The target is blasticidin-S deaminase from Aspergillus terreus.

Target sequence: MPLSQEESTLIERATATINSIPISEDYSVASAALSSDGRIFTGVNVYHFTGGPCAELVVLGTAAAAAAGNLTCIVAIGNENRGILSPCGRCRQVLLDLHPGIKAVVKDSDGQPTAVGIRELLPSGYMNRA

Starting nanobody, numbered sequentially rather than by an antibody scheme: EVQLVESGGGLVQPGGSLTLSCAASGSSLTIYFMAWYRQAPGKKRELVAGIYTSGITNYMDSVKGRFTISRDNAKNSVYLQMNSLRAEDTAVYYCAATTNILNLQYNSLEYWGQGTLVTVSS

Predicted complex (target, then binder):
Amino acid sequence: MPLSQEESTLIERATATINSIPISEDYSVASAALSSDGRIFTGVNVYHFTGGPCAELVVLGTAAAAAAGNLTCIVAIGNENRGILSPCGRCRQVLLDLHPGIKAVVKDSDGQPTAVGIRELLPSGYMNRA
Amino acid sequence: EVQLVESGGGLVQPGGSLTLSCAASGSSLTIYFMAWYRQAPGKKRELVAGIYTSGITNYMDSVKGRFTISRDNAKNSVYLQMNSLRAEDTAVYYCAATTNILNLQYNSLEYWGQGTLVTVSS
Repeated sequence: MPLSQEESTLIERATATINSIPISEDYSVASAALSSDGRIFTGVNVYHFTGGPCAELVVLGTAAAAAAGNLTCIVAIGNENRGILSPCGRCRQVLLDLHPGIKAVVKDSDGQPTAVGIRELLPSGYMNRA
Repeated sequence: EVQLVESGGGLVQPGGSLTLSCAASGSSLTIYFMAWYRQAPGKKRELVAGIYTSGITNYMDSVKGRFTISRDNAKNSVYLQMNSLRAEDTAVYYCAATTNILNLQYNSLEYWGQGTLVTVSS
């Protein structure tokens, strides 16, 4: 399936964000997410051996601070031509819990970009008892 | 096969202005990113400005406020308006582009023009 314009715009926004900063091992991934109200939020990871946030988590916090409500699509782009990166396991669980309808743009088996629902990315994820 | 043709280079006095143009032909695919690079004698080629299909722009620090990049998506053309030109802006300017959404990071763009010389000199 071809990417939607919204998905392409998120890739462009995250790419522009990571390209605008010096190459770094500490700030090496940018993320962009679309909210249900049409706004786009961006953020960059903070790497630290003690467990700093992935770029996706920084975006979630930024969107929450702006009262954005539900996020509908998210992507992460690595520096140094790494391109689209899939969310790590922690980020998949946080996305599932806080934005269960979200899609993440990832690479498919042919290396092509595709948007995938969070439940498909973390099947049988951790669930609290009802 | 995408072909890029630059124009608009020339000799200009310090403080002057030039507009560079680049036309892309031969593509049935979306050109996701178009950019201007420059290379002065004895220096490495460097990104000057870039523009995505969405209109998002990127500039090197030394040209911010003086240069403006724009594009016409219907014509697959990109333009660089260069104002307040300085001697250090003297270089061969190259247009570059990619049709690959997976390769929007500028170090390995697929298509390059032949370059147009800009000389800033009194």

All structures and all effects of sequence changes described here are computed predictions, not measurements.

The first mutant, p.Leu102Phe in the binder's CDR3 loop, is computed to be strongly unfavorable. Leucine rests against target Pro113, whereas with phenylalanine the binder cannot be placed reliably. The ring may be too large for this spot, and the starting design remains the parent sequence.

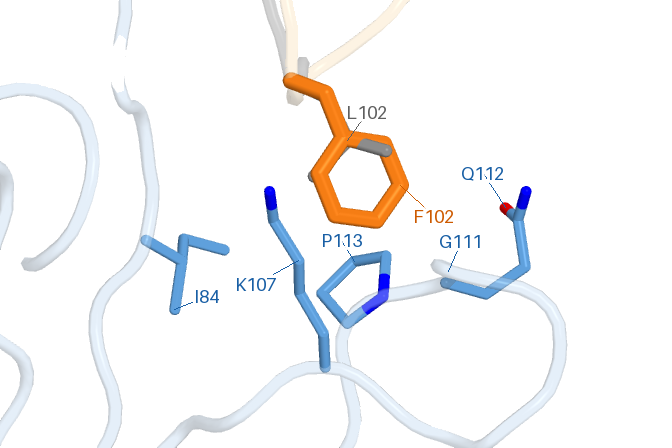
Binder p.Leu102Phe, with the old side chain gray, the new one orange, and target residues, including Ile84 and Pro113, blue. Each close-up shows one of several predicted models, with close polar atoms joined by dashes; some don't hold up in repeat predictions, and the text doesn't count them.

In CDR2, p.Thr53His is expected to help. Threonine only grazes target Glu12, and histidine only grazes target Gln5 and Glu12, so the contacts do not explain the gain. His53 joins the parent sequence.

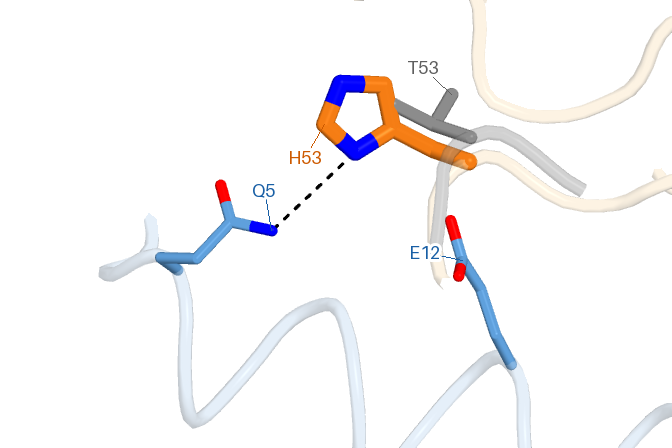
Binder p.Thr53His beside target Gln5 and Glu12.

With p.Ile56Asp, also in CDR2, predicted affinity is much lower. Isoleucine lies against Arg13 and Ala16 on a target helix, and the mutant has no dependable binding arrangement. Trading that nonpolar contact for a charge appears costly in this parent sequence, which keeps Ile56.

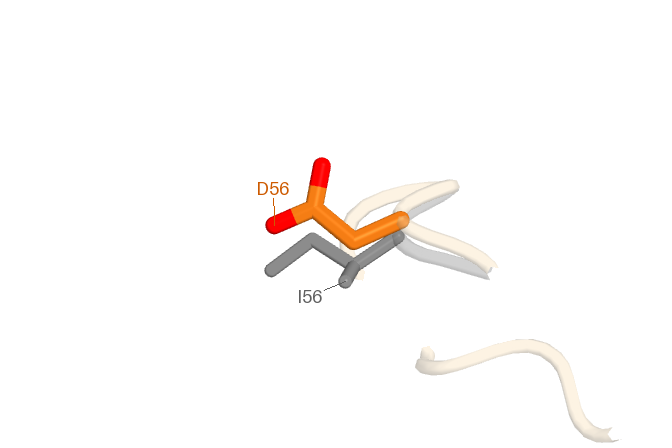
Binder p.Ile56Asp, with the old binder overlaid on the new pose and no target residue near enough to draw.

The CDR3 replacement p.Gln105Gly is computed to be favorable and is carried forward. Glutamine leans on target Asn81, while glycine merely brushes target Asn19 and Asn81, and binder Leu102 loses contact with target Ile84. Since contact is given up, the benefit may come from glycine's backbone freedom letting the loop settle more comfortably.

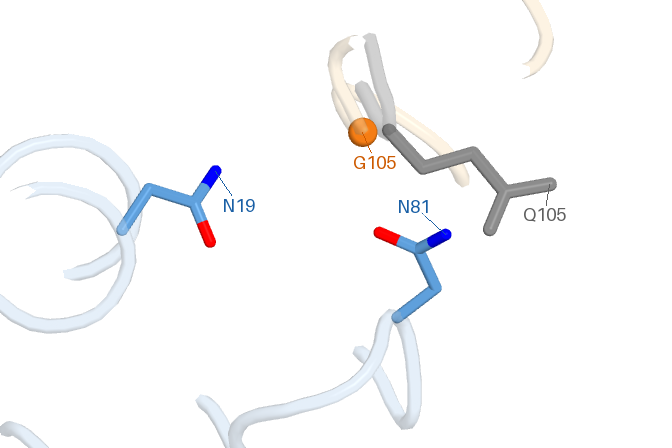
Binder p.Gln105Gly with target Asn19 and Asn81.

Next door, p.Tyr106Asn leaves predicted affinity about the same. Tyrosine's packing against target Asn19 gives way to glancing contact with target Asn19 and Asn81. Binder Leu102 and Asn107 pick up target Ile84 and Asn81, respectively, while binder Ile101 and Leu104 let go of target Leu3 and Thr15. These shifts may cancel out, and Tyr106 stays.

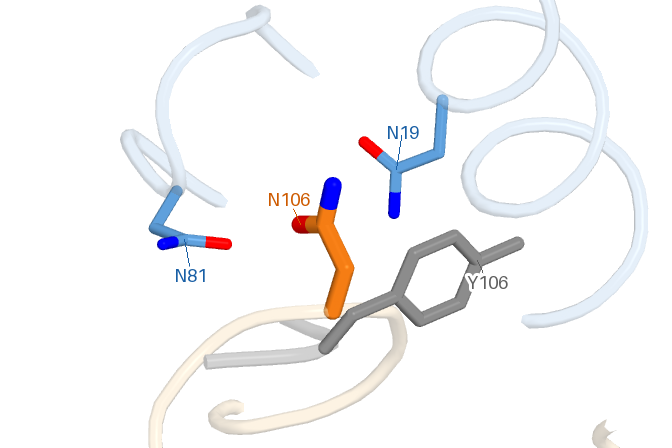
Binder p.Tyr106Asn near target Asn19 and Asn81.

The p.Leu104Tyr mutant is expected to be a weaker binder. Tyrosine preserves leucine's contact with target Thr15 and adds a backbone hydrogen bond to target Asn81. New packing appears elsewhere, but binder Ile101 parts from target Leu3, and binder Tyr106 from target Asn19. The larger ring may force a poorer overall fit, so added contacts need not mean improvement. Leu104 is retained.

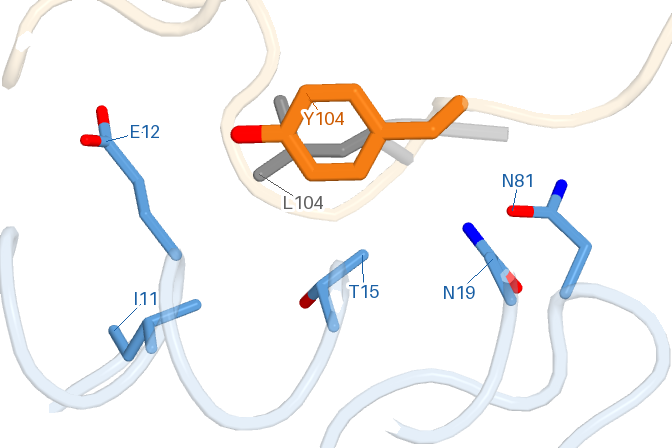
Binder p.Leu104Tyr among target Ile11, Glu12, Thr15, Asn19 and Asn81.

The reversion p.His53Thr is expected to hurt. Histidine now makes a backbone hydrogen bond to target Glu12. Threonine also bonds to that residue, and the mutant gains contacts elsewhere, including a hydrogen bond from binder Asn103 to target Asn81. The contacts leave the decline unexplained, and His53 remains.

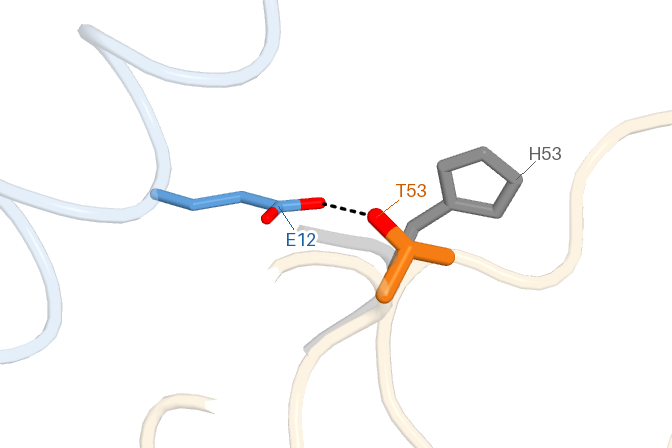
Binder p.His53Thr beside target Glu12.

For p.Tyr52Gln in CDR2, predicted affinity is far lower. The tyrosine ring covers target Glu12 and Ala16, and without it no convincing complex emerges. Flexible, polar glutamine probably cannot supply the broad surface that a ring lays against a helix. The parent sequence keeps Tyr52.

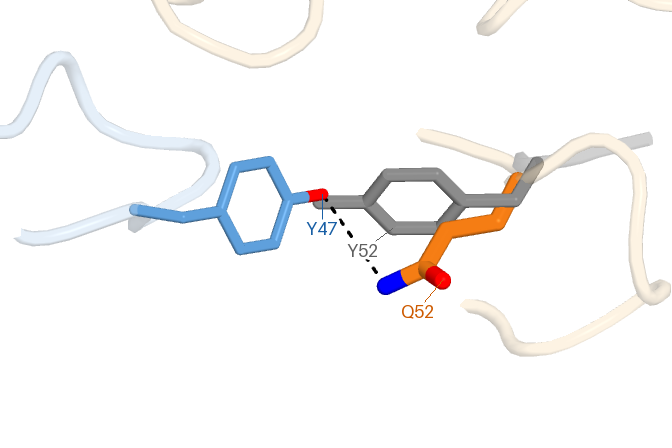
Binder p.Tyr52Gln, with the old binder overlaid on the new pose and target Tyr47 drawn.

Back in CDR3, p.Leu102Ala is computed to be slightly favorable. Alanine still reaches target Pro113, and binder Ile101 now joins it there. Binder Tyr52 adds contact with target Thr15, and binder Asn103 forms a hydrogen bond to the backbone of target Asn81. A small side chain may let the loop seat better, which would also fit the poor showing of phenylalanine. Ala102 enters the parent sequence.

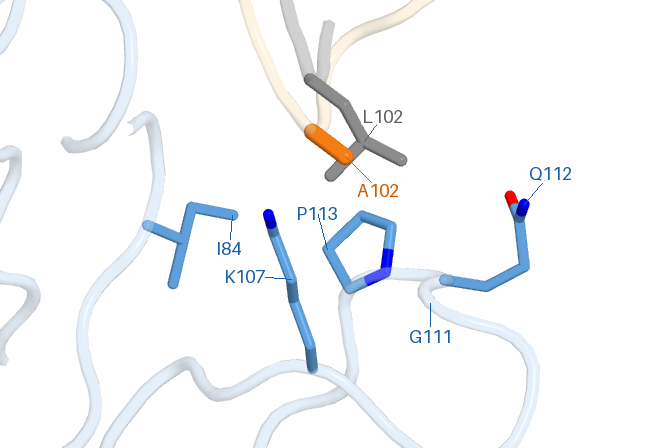
Binder p.Leu102Ala with target Ile84, Lys107, Gly111, Gln112 and Pro113.

The neighboring replacement p.Asn103Lys is expected to hurt and is not kept. Asparagine nestles against target Asn81 and bonds to its backbone, whereas lysine finds no lasting partner. Binder His53 also loses its bond to target Glu12, and binder Ile101 leaves target Leu3 and Pro113. A long, charged chain seems a poor substitute for the short amide.

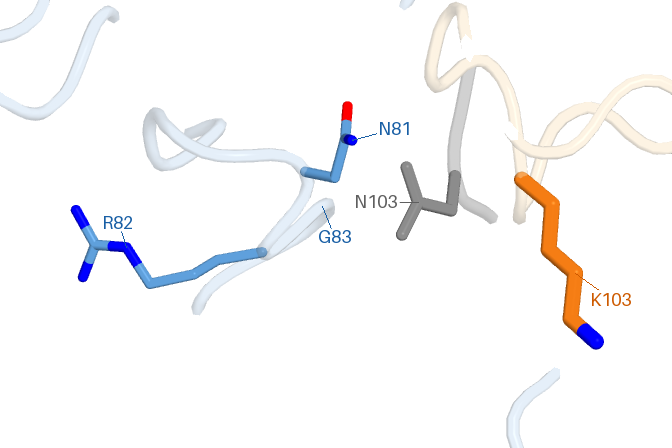
Binder p.Asn103Lys near target Asn81, Arg82 and Gly83.

With the opposite charge, p.Asn103Glu, predicted affinity is also lower. Glutamate only skims target Lys107 and, unlike asparagine, cannot donate a hydrogen bond to the backbone of target Asn81. Despite some new packing elsewhere, binder His53 and Ile101 suffer the same losses as with lysine. Neither charge appears to suit the site, and Asn103 stays.

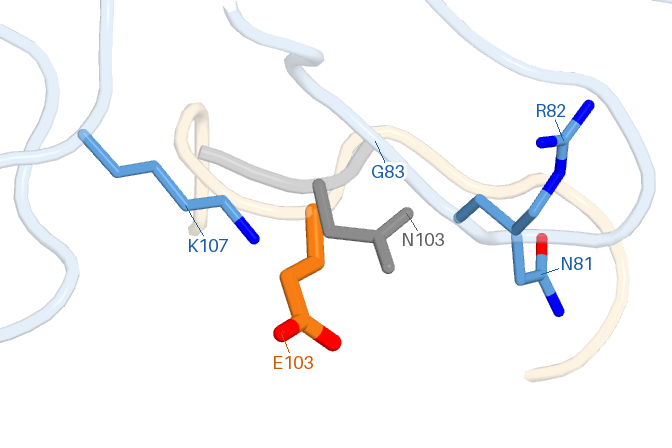
Binder p.Asn103Glu with target Asn81, Arg82, Gly83 and Lys107.

Applied to the parent sequence that now carries Ala102, p.His53Thr is again computed to be unfavorable. Either residue hydrogen-bonds to target Glu12. Binder Asn107 and Ser108 gain contact with target Asn81, while binder Tyr106 loses target Asn19. That loss did not occur in the earlier reversion, so it is unlikely to explain the recurring preference for histidine, which is retained.

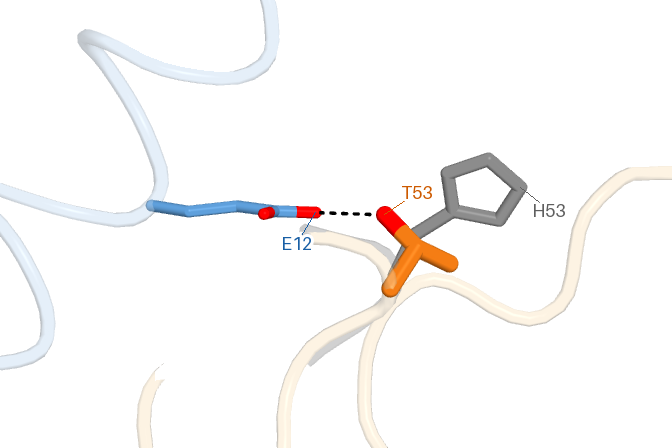
Binder p.His53Thr and target Glu12.

The p.Ala102Thr mutant is expected to be a weaker binder, though with some doubt. Threonine maintains contact with target Pro113 and adds a hydrogen bond between its backbone and that of target Ile84, while binder Asn107 bonds to target Asn81. These gains do not account for a decline, although the branched side chain may fit less easily. Ala102 remains.

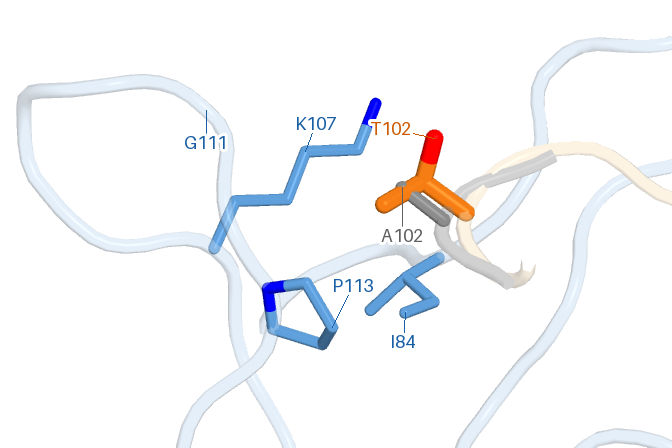
Binder p.Ala102Thr among target Ile84, Lys107, Gly111 and Pro113.

The replacement p.Asn103Ala is computed to be unfavorable and is set aside. The hydrogen bond and packing at target Asn81 disappear, alanine makes no consistent contact, and binder Ile101 loses target Leu3. Because a small neutral residue hurts as the charged ones do, the missing amide is a plausible common cause.

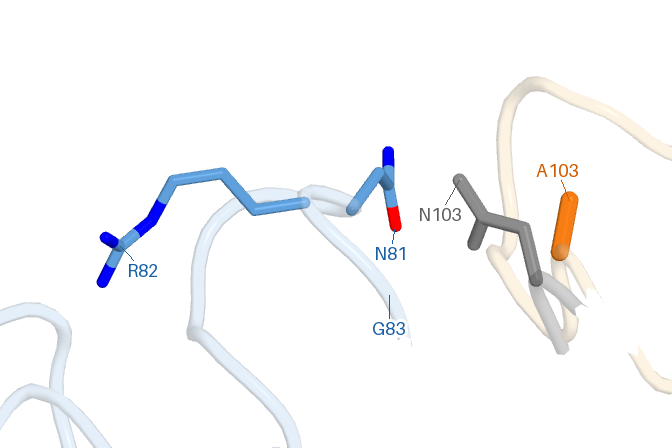
Binder p.Asn103Ala beside target Asn81, Arg82 and Gly83.

In CDR2, p.Ser54Asn is expected to hurt severely. Serine holds target Glu12 through both backbone and side-chain hydrogen bonds, and the mutant has no trustworthy placement on the target. The compact hydroxyl probably fits a spacing that the longer amide cannot match. Ser54 is kept.

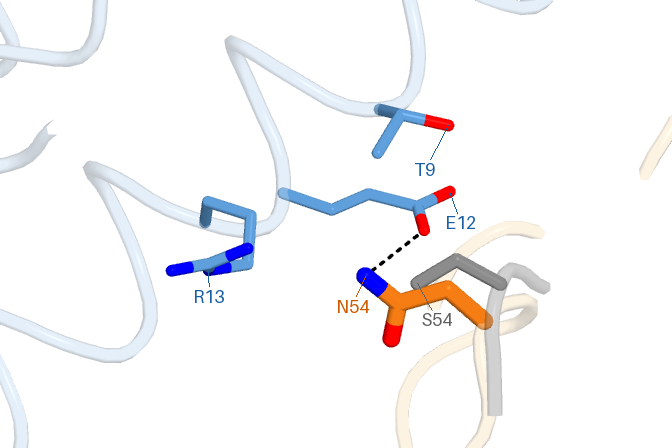
Binder p.Ser54Asn with target Thr9, Glu12 and Arg13.

When p.Ile56Asp is made in the current parent sequence, predicted affinity is higher, and the replacement is adopted. Isoleucine here contacts target Glu12 and Arg13. Aspartate sits against target Arg13 and Ala16 and forms a salt bridge with the positively charged arginine. Binder Tyr52 gains a hydrogen bond to target Asn19, and binder Asn58 bonds to the backbone of target Ala16, although binder Asn103 loses its bond to target Asn81.

The same replacement was strongly unfavorable before the binder acquired Gly105 and Ala102. Those CDR3 changes may permit a seating in which the charges can pair, but neither can be credited alone.

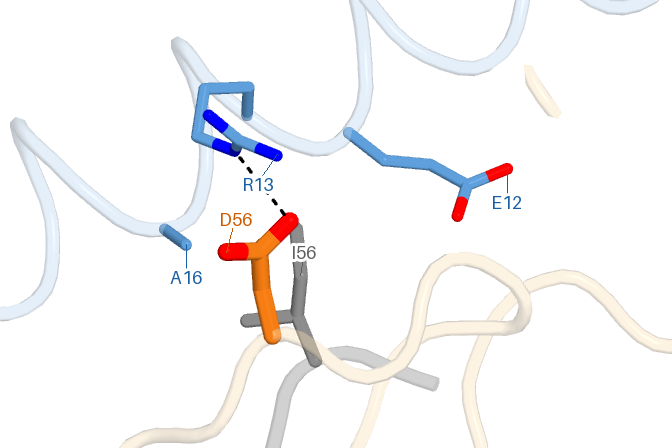
Binder p.Ile56Asp beside target Glu12, Arg13 and Ala16.

The CDR3 mutant p.Leu104Gln is expected to be a much weaker binder. Leucine lies across target Glu12 and Thr15, while glutamine yields no reliable complex. Together with the tyrosine result, this suggests a need for a nonpolar side chain of moderate size. Leu104 stays.

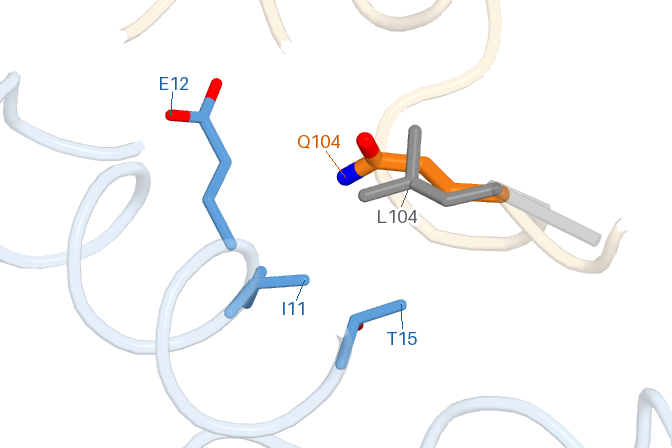
Binder p.Leu104Gln near target Ile11, Glu12 and Thr15.

In CDR2, p.His53Gly is computed to be unfavorable and is not adopted. The backbone hydrogen bond to target Glu12 fades to a faint contact. Binder Ser54 loses a hydrogen bond to the same glutamate and binder Asp56 loses packing against target Arg13, though binder Tyr32 gains target Ser8. Glycine may loosen a loop whose residues depend on precise positioning.

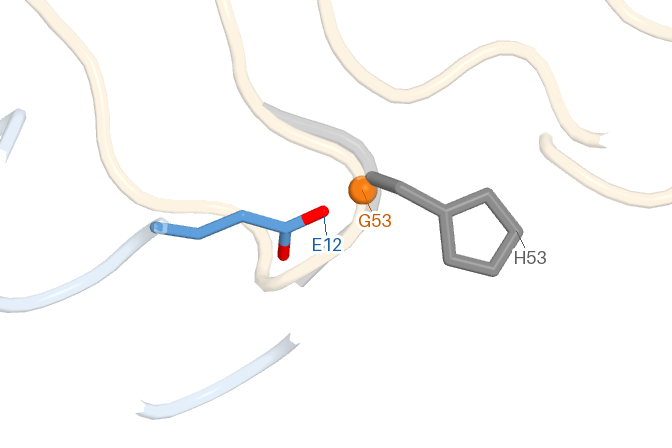
Binder p.His53Gly with target Glu12.

The best design overall carries p.Thr53His, p.Ile56Asp, p.Leu102Ala and p.Gln105Gly. Its predicted affinity is far higher than that of the starting nanobody, and its interface is modelled with moderate confidence.

Final sequence: EVQLVESGGGLVQPGGSLTLSCAASGSSLTIYFMAWYRQAPGKKRELVAGIYHSGDTNYMDSVKGRFTISRDNAKNSVYLQMNSLRAEDTAVYYCAATTNIANLGYNSLEYWGQGTLVTVSS

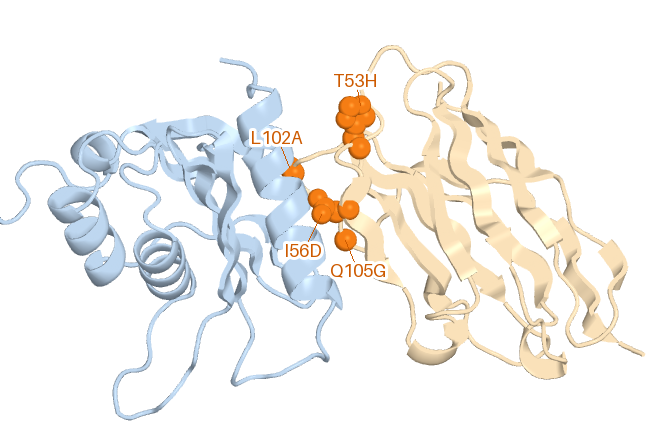
The whole final complex, with the target pale blue, the binder pale orange, and side chains that differ from the start as orange spheres.

The predictions favor a binder that grips the target helix around Glu12, Arg13, Thr15, Ala16 and Asn19. In the binder's CDR2, this means an aromatic Tyr52 against the helix, with His53 and a compact Ser54 hydrogen-bonding to target Glu12. An acidic residue at binder position 56 can pair with target Arg13, but it is favored only in the background containing Ala102 and Gly105.

In the binder's CDR3, the favored arrangement has nonpolar Ile101 and small Ala102 at target Pro113, aliphatic Leu104 on the helix, and glycine at 105. Binder Asn103 is preferred to lysine, glutamate or alanine, although its hydrogen bond is absent from the final model. Binder Tyr106 contacts target Asn19 and Asn81, yet asparagine does about as well where tried. The predictions argue against aromatic bulk at binder positions 102 and 104, amide side chains at 52, 54 and 104, and threonine or glycine at 53.